The target was soluble secreted antigen MPT53 from Mycobacterium tuberculosis.

Target sequence: MAADERLQFTATTLSGAPFDGASLQGKPAVLWFWTPWCPFCNAEAPSLSQVAAANPAVTFVGIATRADVGAMQSFVSKYNLNFTNLNDADGVIWARYNVPWQPAFVFYRADGTSTFVNNPTAAMSQDELSGRVAALTS

Starting minibinder sequence: MARFEGLSPRERMRALAAEYQRELNEAFDRDPAAMSEYERLADEIDEPDDQIELMRLFLEWYRRQQ

Co-folded model of the target and the binder:
């Protein structure tokens, strides 16, 4: 079993609930690092909504920073993001993952290994996101 | 510049946007008032191209305040 120490964190969701990163250990999961003002984050958010809805066996967690909580909440509402989103206004989780800038992804496989994807010049296409997510459970 | 070499106009716009985002991240990390001001300006701006233009204009203004 390959435990990932980066998941040893606690946080608060944008709805105010506690979240324990350790709950993701051993599960296929997608971490999505975003800000509400980022154009590429805005461009890919519809794909996140659609792919998350199509893949209930994969846990999606958005991790937002560099904004007020109200702006983060408005972003979630705007794109109907029906998965957990965390308030990382203090940047603690972003720093833990060494995320240099938005948007970024961590794709966790059930065996605890992961892939980091960070293309600051383009939104991830729905086709690419779908393919990466499908690979987590196939 | 190597980062613009061989890029289409759309790719160049995206590369510039990425540079603007890096500069904004640095500004917001050291200047929370700049972040709050940016969010007020960005309110109601929905289109990615308009968001990129706001980043450019805000940074142009912000640099002059420094």
């Amino acid at each position: 079993m390959a435990a990932d120490e980066r998941l040893q964190f606690t946080a608060t969701t944008l709805s105010g609930a506690p979240f324990d990163g350790a709950s993701l250990q051993g599960k296929p999961a997608v971490l999505w690092f975003w800000t509400p003002w980022c154009p590429f984050c805005n461009a890919e958010a519809p794909s996140l909504s659609q792919v998350a809805a199509a893949n209930p066996a994969v846990t999606f967690v958005g991790i937002a920073t560099r904004a007020d909580v109200g702006a983060m909440q408005s972003f979630v509402s705007k794109y109907n993001l029906n998965f957990t989103n965390l308030n990382d206004a203090d940047g603690v989780i972003w720093a833990r993952y060494n995320v240099p800038w938005q948007p970024a992804f961590v794709f966790y496989r059930a065996d605890g290994t992961s892939t980091f994807v960070n293309n600051p010049t383009a939104a991830m296409s729905q086709d690419e996101l779908s393919g990466r997510v499908a690979a987590l459970t196939s | 510049m190597a980062r613009f070499e061989g890029l289409s106009p759309r790719e160049r716009m995206r590369a510039l946007a990425a540079e603007y985002q890096r500069e904004l991240n640095e500004a917001f990390d050291r200047d929370p008032a700049a972040m709050s001001e940016y969010e007020r300006l960005a309110d109601e701006i929905d289109e990615p191209d308009d968001q990129i233009e706001l980043m450019r204009l805000f940074l142009e203004w912000y640099r002059r305040q420094q």

All structures and binding effects here were model predictions, and experiments might show otherwise.

Versus the starting design, the Q21→E/R22→I variant was predicted to be the weaker binder. On the binder's first helix, Q21 had rested against target W37 and C38 and hydrogen-bonded to Q102. E21 only grazed that patch, whereas I22 kept the arginine's contact with target W101. A carboxylate may have been unwelcome in such apolar surroundings, though either mutation could have contributed.

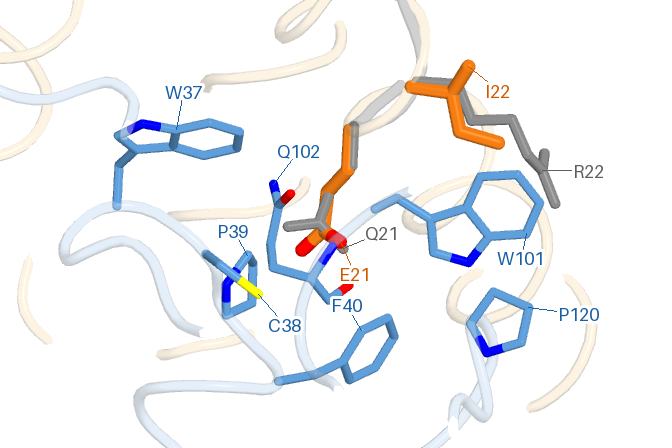
Q21→E/R22→I near target W37, C38, W101 and Q102, with old side chains gray, new ones orange and target residues blue. Dashes in these pictures mark polar contacts in a single prediction; the text counts only contacts that most of the models share.

The binder with N25→Q/P48→L was expected to bind far less avidly than the running best. N25 had touched target R66 and hydrogen-bonded to Q102, while P48, on the binder's third helix, had met target P39. The variant had no reliable placement, so neither mutation could be singled out.

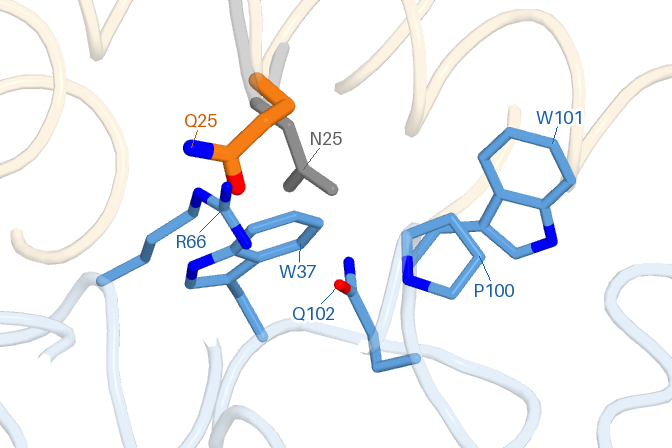
N25→Q laid onto the earlier design's pose, near target W37, R66 and Q102.

The binder with L24→D/I52→S was predicted to underperform the running best by a wide margin. Binder L24 and I52 had covered target W37 and P39, respectively. No convincing complex emerged, plausibly because a charge and a small hydroxyl were poor substitutes for hydrocarbon against those rings.

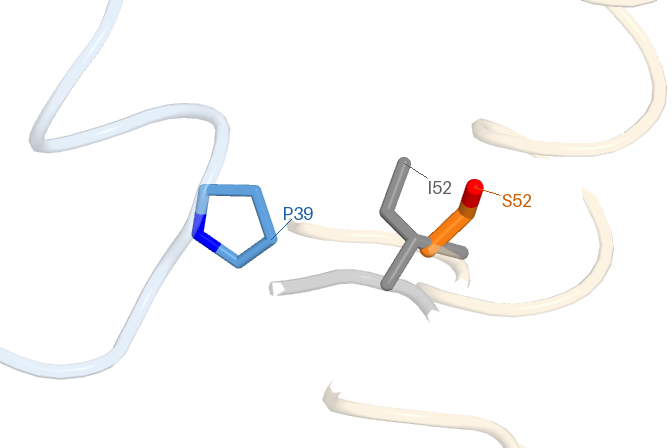
I52→S laid onto the earlier design's pose, beside target P39.

Versus the running best, the Q21→T variant was modelled as about an equally good binder, and it was not kept. Threonine touched target W37 and Q102 but gave up the C38 contact and the hydrogen bond to Q102, suggesting that neither was essential.

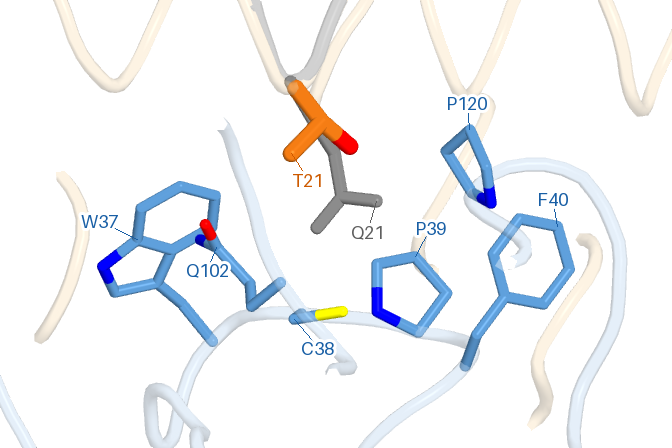
Q21→T among target W37, C38 and Q102.

The binder with E39→N/I45→V was expected to bind more avidly and became the running best. On the second helix, E39 had touched target A67 and hydrogen-bonded to the D68 backbone, but with its charge close to that aspartate's. Neutral N39 kept the A67 contact, and binder M55 gained one with target W37. Loop position 45 made no steady contact before or after, so relief of repulsion was the likeliest explanation, although it was not tested alone.

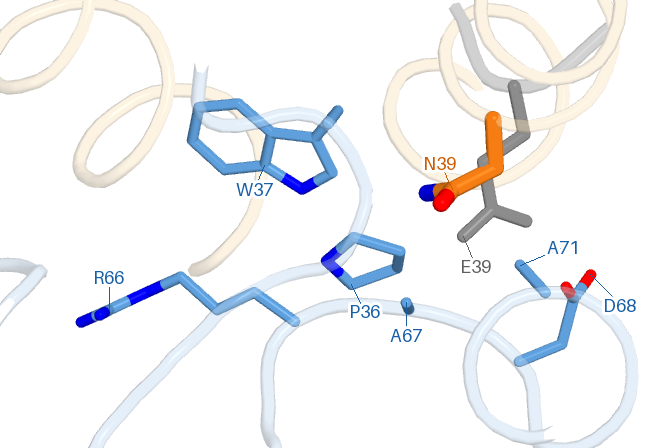
E39→N beside target A67, D68 and A71.

The binder with Y38→L underperformed the running best in the predictions. Leucine still met target W37, and binder F28 and A42 gained contacts with target R66 and W37, respectively, but binder M35 lost both R66 and A67. The larger aromatic ring may have helped seat the second helix.

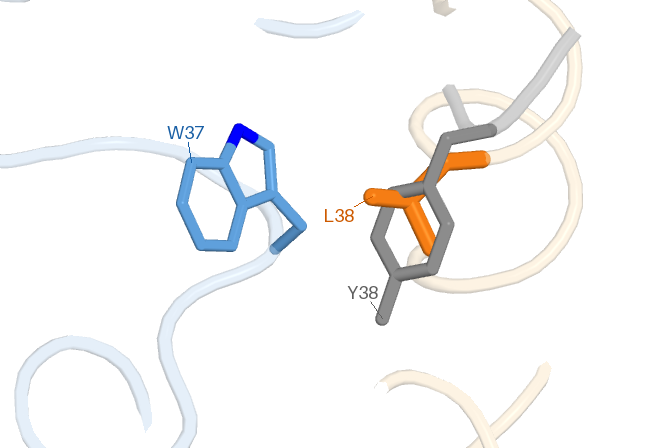
Y38→L against target W37.

Versus the running best, the N25→T/N39→F variant was computed to be much the weaker binder. The two asparagines had engaged target R66, Q102 and A67, and without them the binding mode was uncertain. A branched threonine might have missed the Q102 hydrogen bond, and phenylalanine might have been too bulky beside A67.

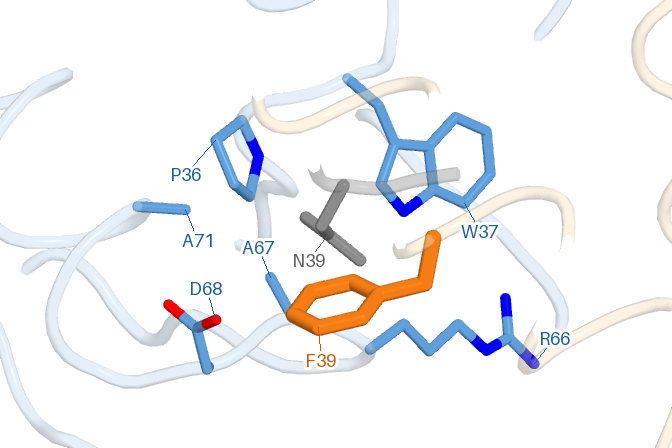
N39→F near target R66, A67 and D68.

The binder with Q21→S/P48→A was expected to bind less avidly than the running best. S21 retained target W37 but lost C38 and Q102, and A48 scarcely reached target P39. Binder N25 picked up a W37 contact, which apparently did not compensate for trimming two side chains.

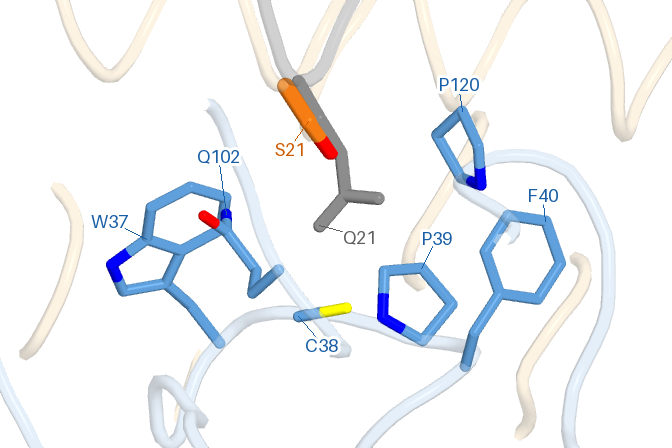
Q21→S near target W37, C38 and Q102.

The binder with N25→S/M35→Y was predicted to fall far short of the running best. N25 had spanned target R66 and Q102, and M35, on the second helix, had lain against target R66 and A67. Serine offered less reach and tyrosine less flexibility, but without a trustworthy complex the cause stayed open.

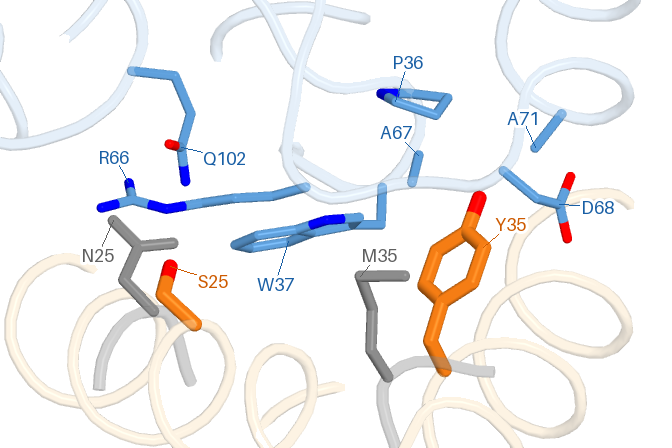
N25→S/M35→Y near target R66, A67 and Q102.

Versus the running best, the A17→I/Q51→M variant was modelled as the weaker binder. I17 added target P39 to the alanine's F40 contact, and M51 met target P39 and N42 as glutamine had. Elsewhere, binder A18, Q21 and M55 lost their packing against target P120, Q102 and W37, respectively, so the new side chains may have disturbed the wider fit.

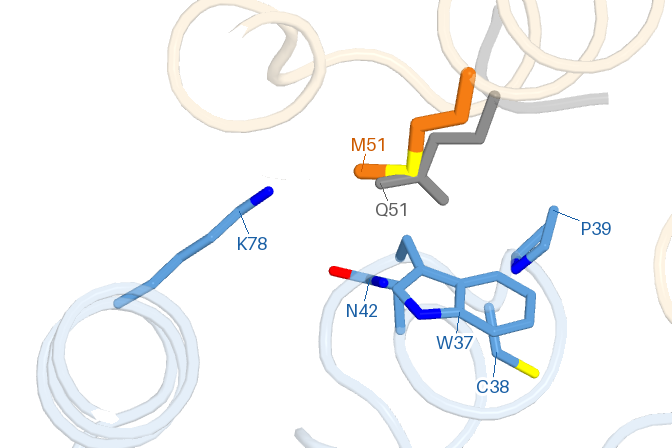
Q51→M beside target P39 and N42.

The binder with Q51→K was expected to bind less avidly than the running best. Lysine preserved the third helix's contacts with target P39 and N42 but brought its positive charge close to target K78. That repulsion probably outweighed a new hydrogen bond from binder N39 to the target R66 backbone and a new contact between binder A42 and target W37.

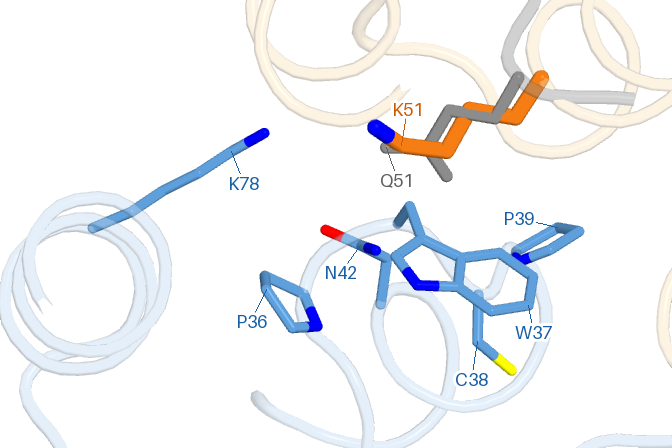
Q51→K near target P39, N42 and K78.

The binder with F28→L/N39→H was computed to underperform the running best severely. F28 had leaned on target W37, and N39 on target A67. The variant could not be placed with any certainty; lost aromatic packing, an awkward ring at position 39, or both might have been responsible.

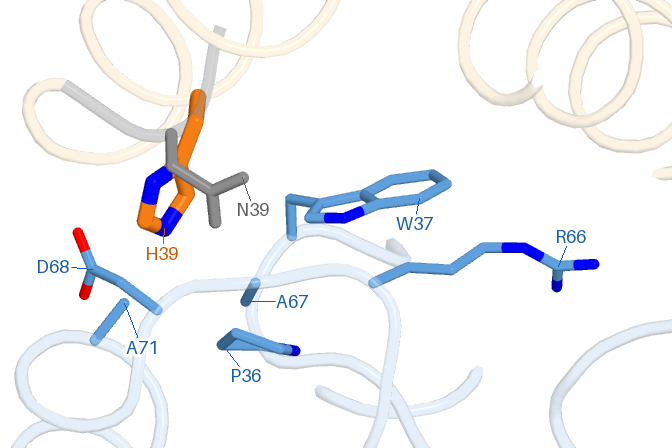
N39→H near target W37, A67 and D68.

Versus the running best, the A18→S/D29→M variant was predicted to be a far weaker binder. S18 still touched target P120, but M29 merely brushed target R66, where aspartate had formed a salt bridge. Binder Q21 and M55 also lost packing against target Q102 and W37, while binder M35 gained target D68. The missing charge pair was a natural suspect, though a hydroxyl against proline could also have cost something.

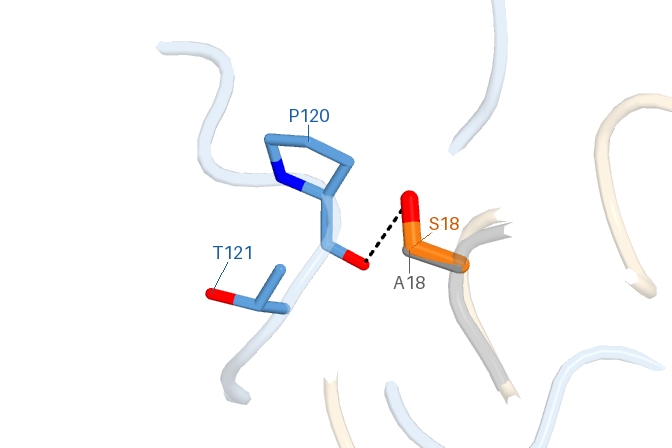
A18→S beside target P120 and T121.

The binder with N25→Q/M55→V was expected to bind much less avidly than the running best. M55 had stretched from the third helix across target W37 and P39, a difficult span for valine, and glutamine lengthened the side chain bonded to target Q102. As with the earlier N25 replacements, no dependable pose was found, hinting that asparagine's geometry mattered, though each had come with a second mutation.

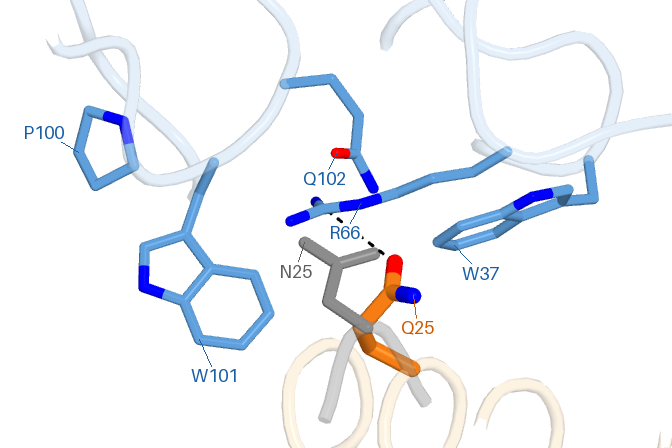
N25→Q near target W37, R66 and Q102.

The binder with N39→F alone greatly underperformed the running best in the predictions. The ring reached target W37, R66 and A71 as well as A67; meanwhile binder N25 gained target W37 and binder Q21 lost its packing against target Q102. The added contacts did not explain the drop. Perhaps the ring shielded the target loop's polar backbone without offering a hydrogen bond.

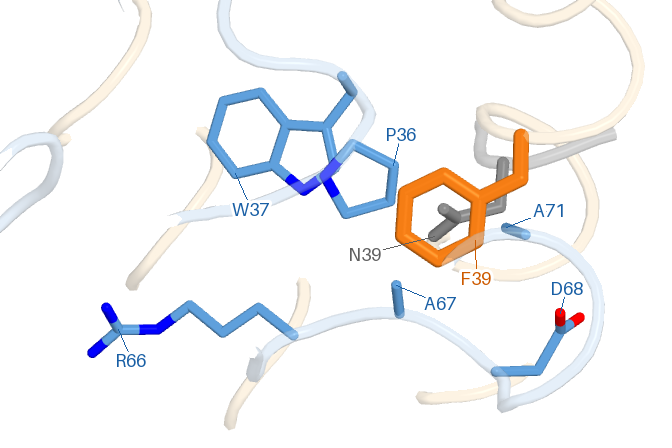
N39→F among target W37, R66, A67 and A71.

Versus the running best, the P48→F variant was predicted to be a far stronger binder, and it was carried forward. Proline had touched only target P39, whereas phenylalanine covered both P39 and F40. Binder N39 also gained a hydrogen bond to the target D68 backbone, and binder A42 met target W37. A broad aromatic face probably suited the adjoining proline and phenyl rings, burying more apolar surface.

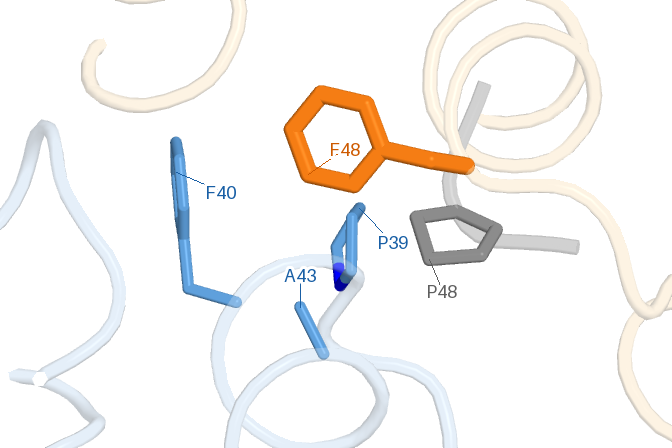
P48→F beside target P39, F40 and A43.

The binder with Q21→M/L24→I was expected to bind far less avidly than the running best. M21 kept target W37, C38 and Q102 and added F40, and I24 still met W37. Hydrogen bonds disappeared between position 21 and target Q102 and between binder N39 and the target D68 backbone. Since threonine had managed without the former, altered shape around W37 seemed a likelier cause than that bond alone.

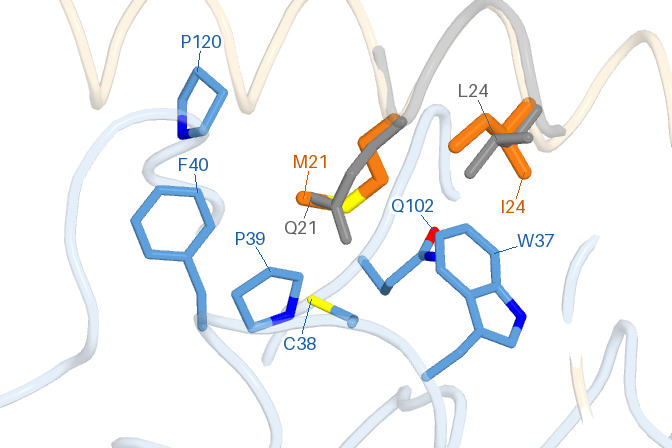
Q21→M/L24→I near target W37, C38, F40 and Q102.

The binder with A27→I/D43→E was predicted to outbind the running best and replaced it. On the second helix, D43 had hardly reached target S74, while glutamate, one methylene longer, hydrogen-bonded to it. Position 27 had no lasting target contact in either form. The extra reach plausibly helped, though I27 could have acted within the binder's fold.

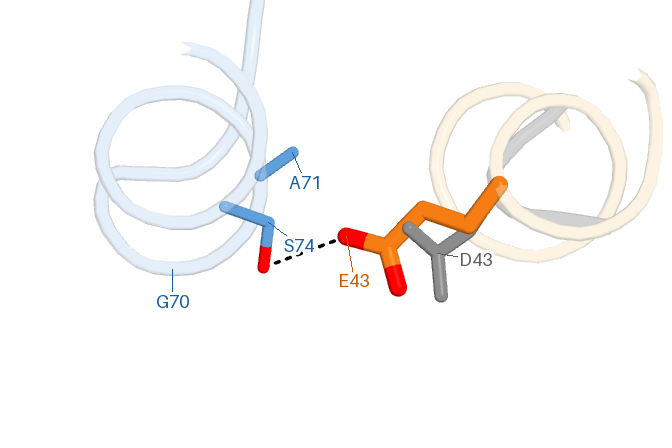
D43→E near target G70, A71 and S74.

Versus the running best, the R22→E variant was computed to bind about equally well and was not retained. Both side chains lay against target W101. Tolerance of a charge reversal suggested that the tryptophan mainly used their aliphatic stems.

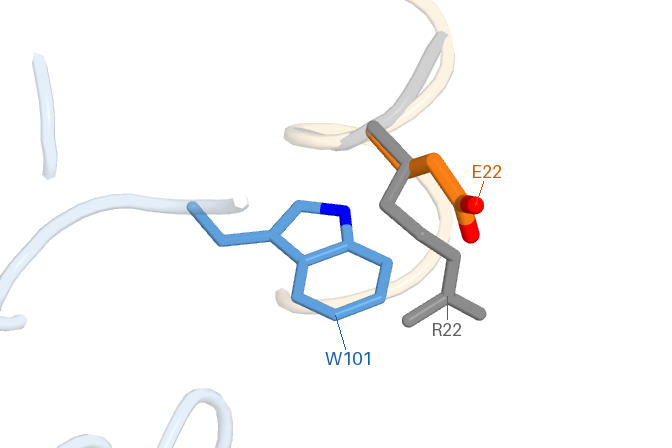
R22→E against target W101.

The best design overall carried A27→I/E39→N/D43→E/I45→V/P48→F. It was predicted to bind far better than the start, with a confidently modelled interface.

Final sequence: MARFEGLSPRERMRALAAEYQRELNEIFDRDPAAMSEYNRLAEEVDEFDDQIELMRLFLEWYRRQQ

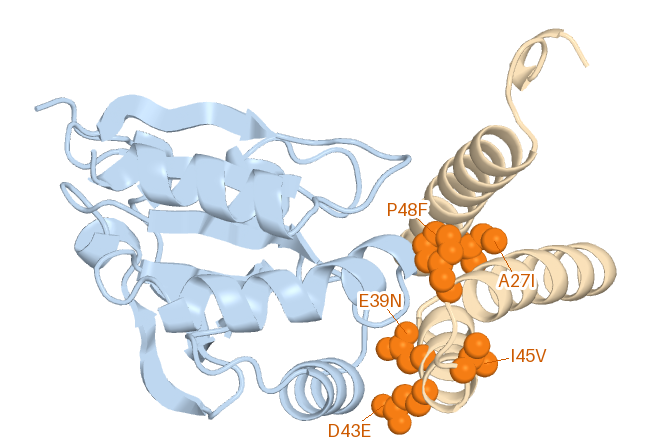
The whole final complex, with the target pale blue, the binder pale orange and side chains that differ from the start as orange spheres.

The predictions favored a close-fitting, largely hydrophobic cover over target W37, P39 and F40. Binder L24, F28, Y38 and A42 surrounded the tryptophan, I52 and M55 met the proline, and R14 and A17 met the phenylalanine. The clearest single gain came from phenylalanine at binder position 48, spanning target P39 and F40, and tyrosine was preferred to leucine at 38. Position 21 accepted glutamine or threonine, and position 22 accepted either charge.

Around that core, the predictions favored polar side chains of suitable length and charge: binder N25 for target Q102, D29 for R66, a small neutral N39 for the D68 backbone, E43 for S74 and D46 for K78. Most of these preferences were inferred from paired mutations, and D46 was never varied. The things to avoid were like charges beside target D68 or K78, bulky rings at binder position 39, and small or charged replacements in the hydrophobic cover. Extra contacts alone did not ensure stronger predicted binding, particularly when established ones were lost elsewhere.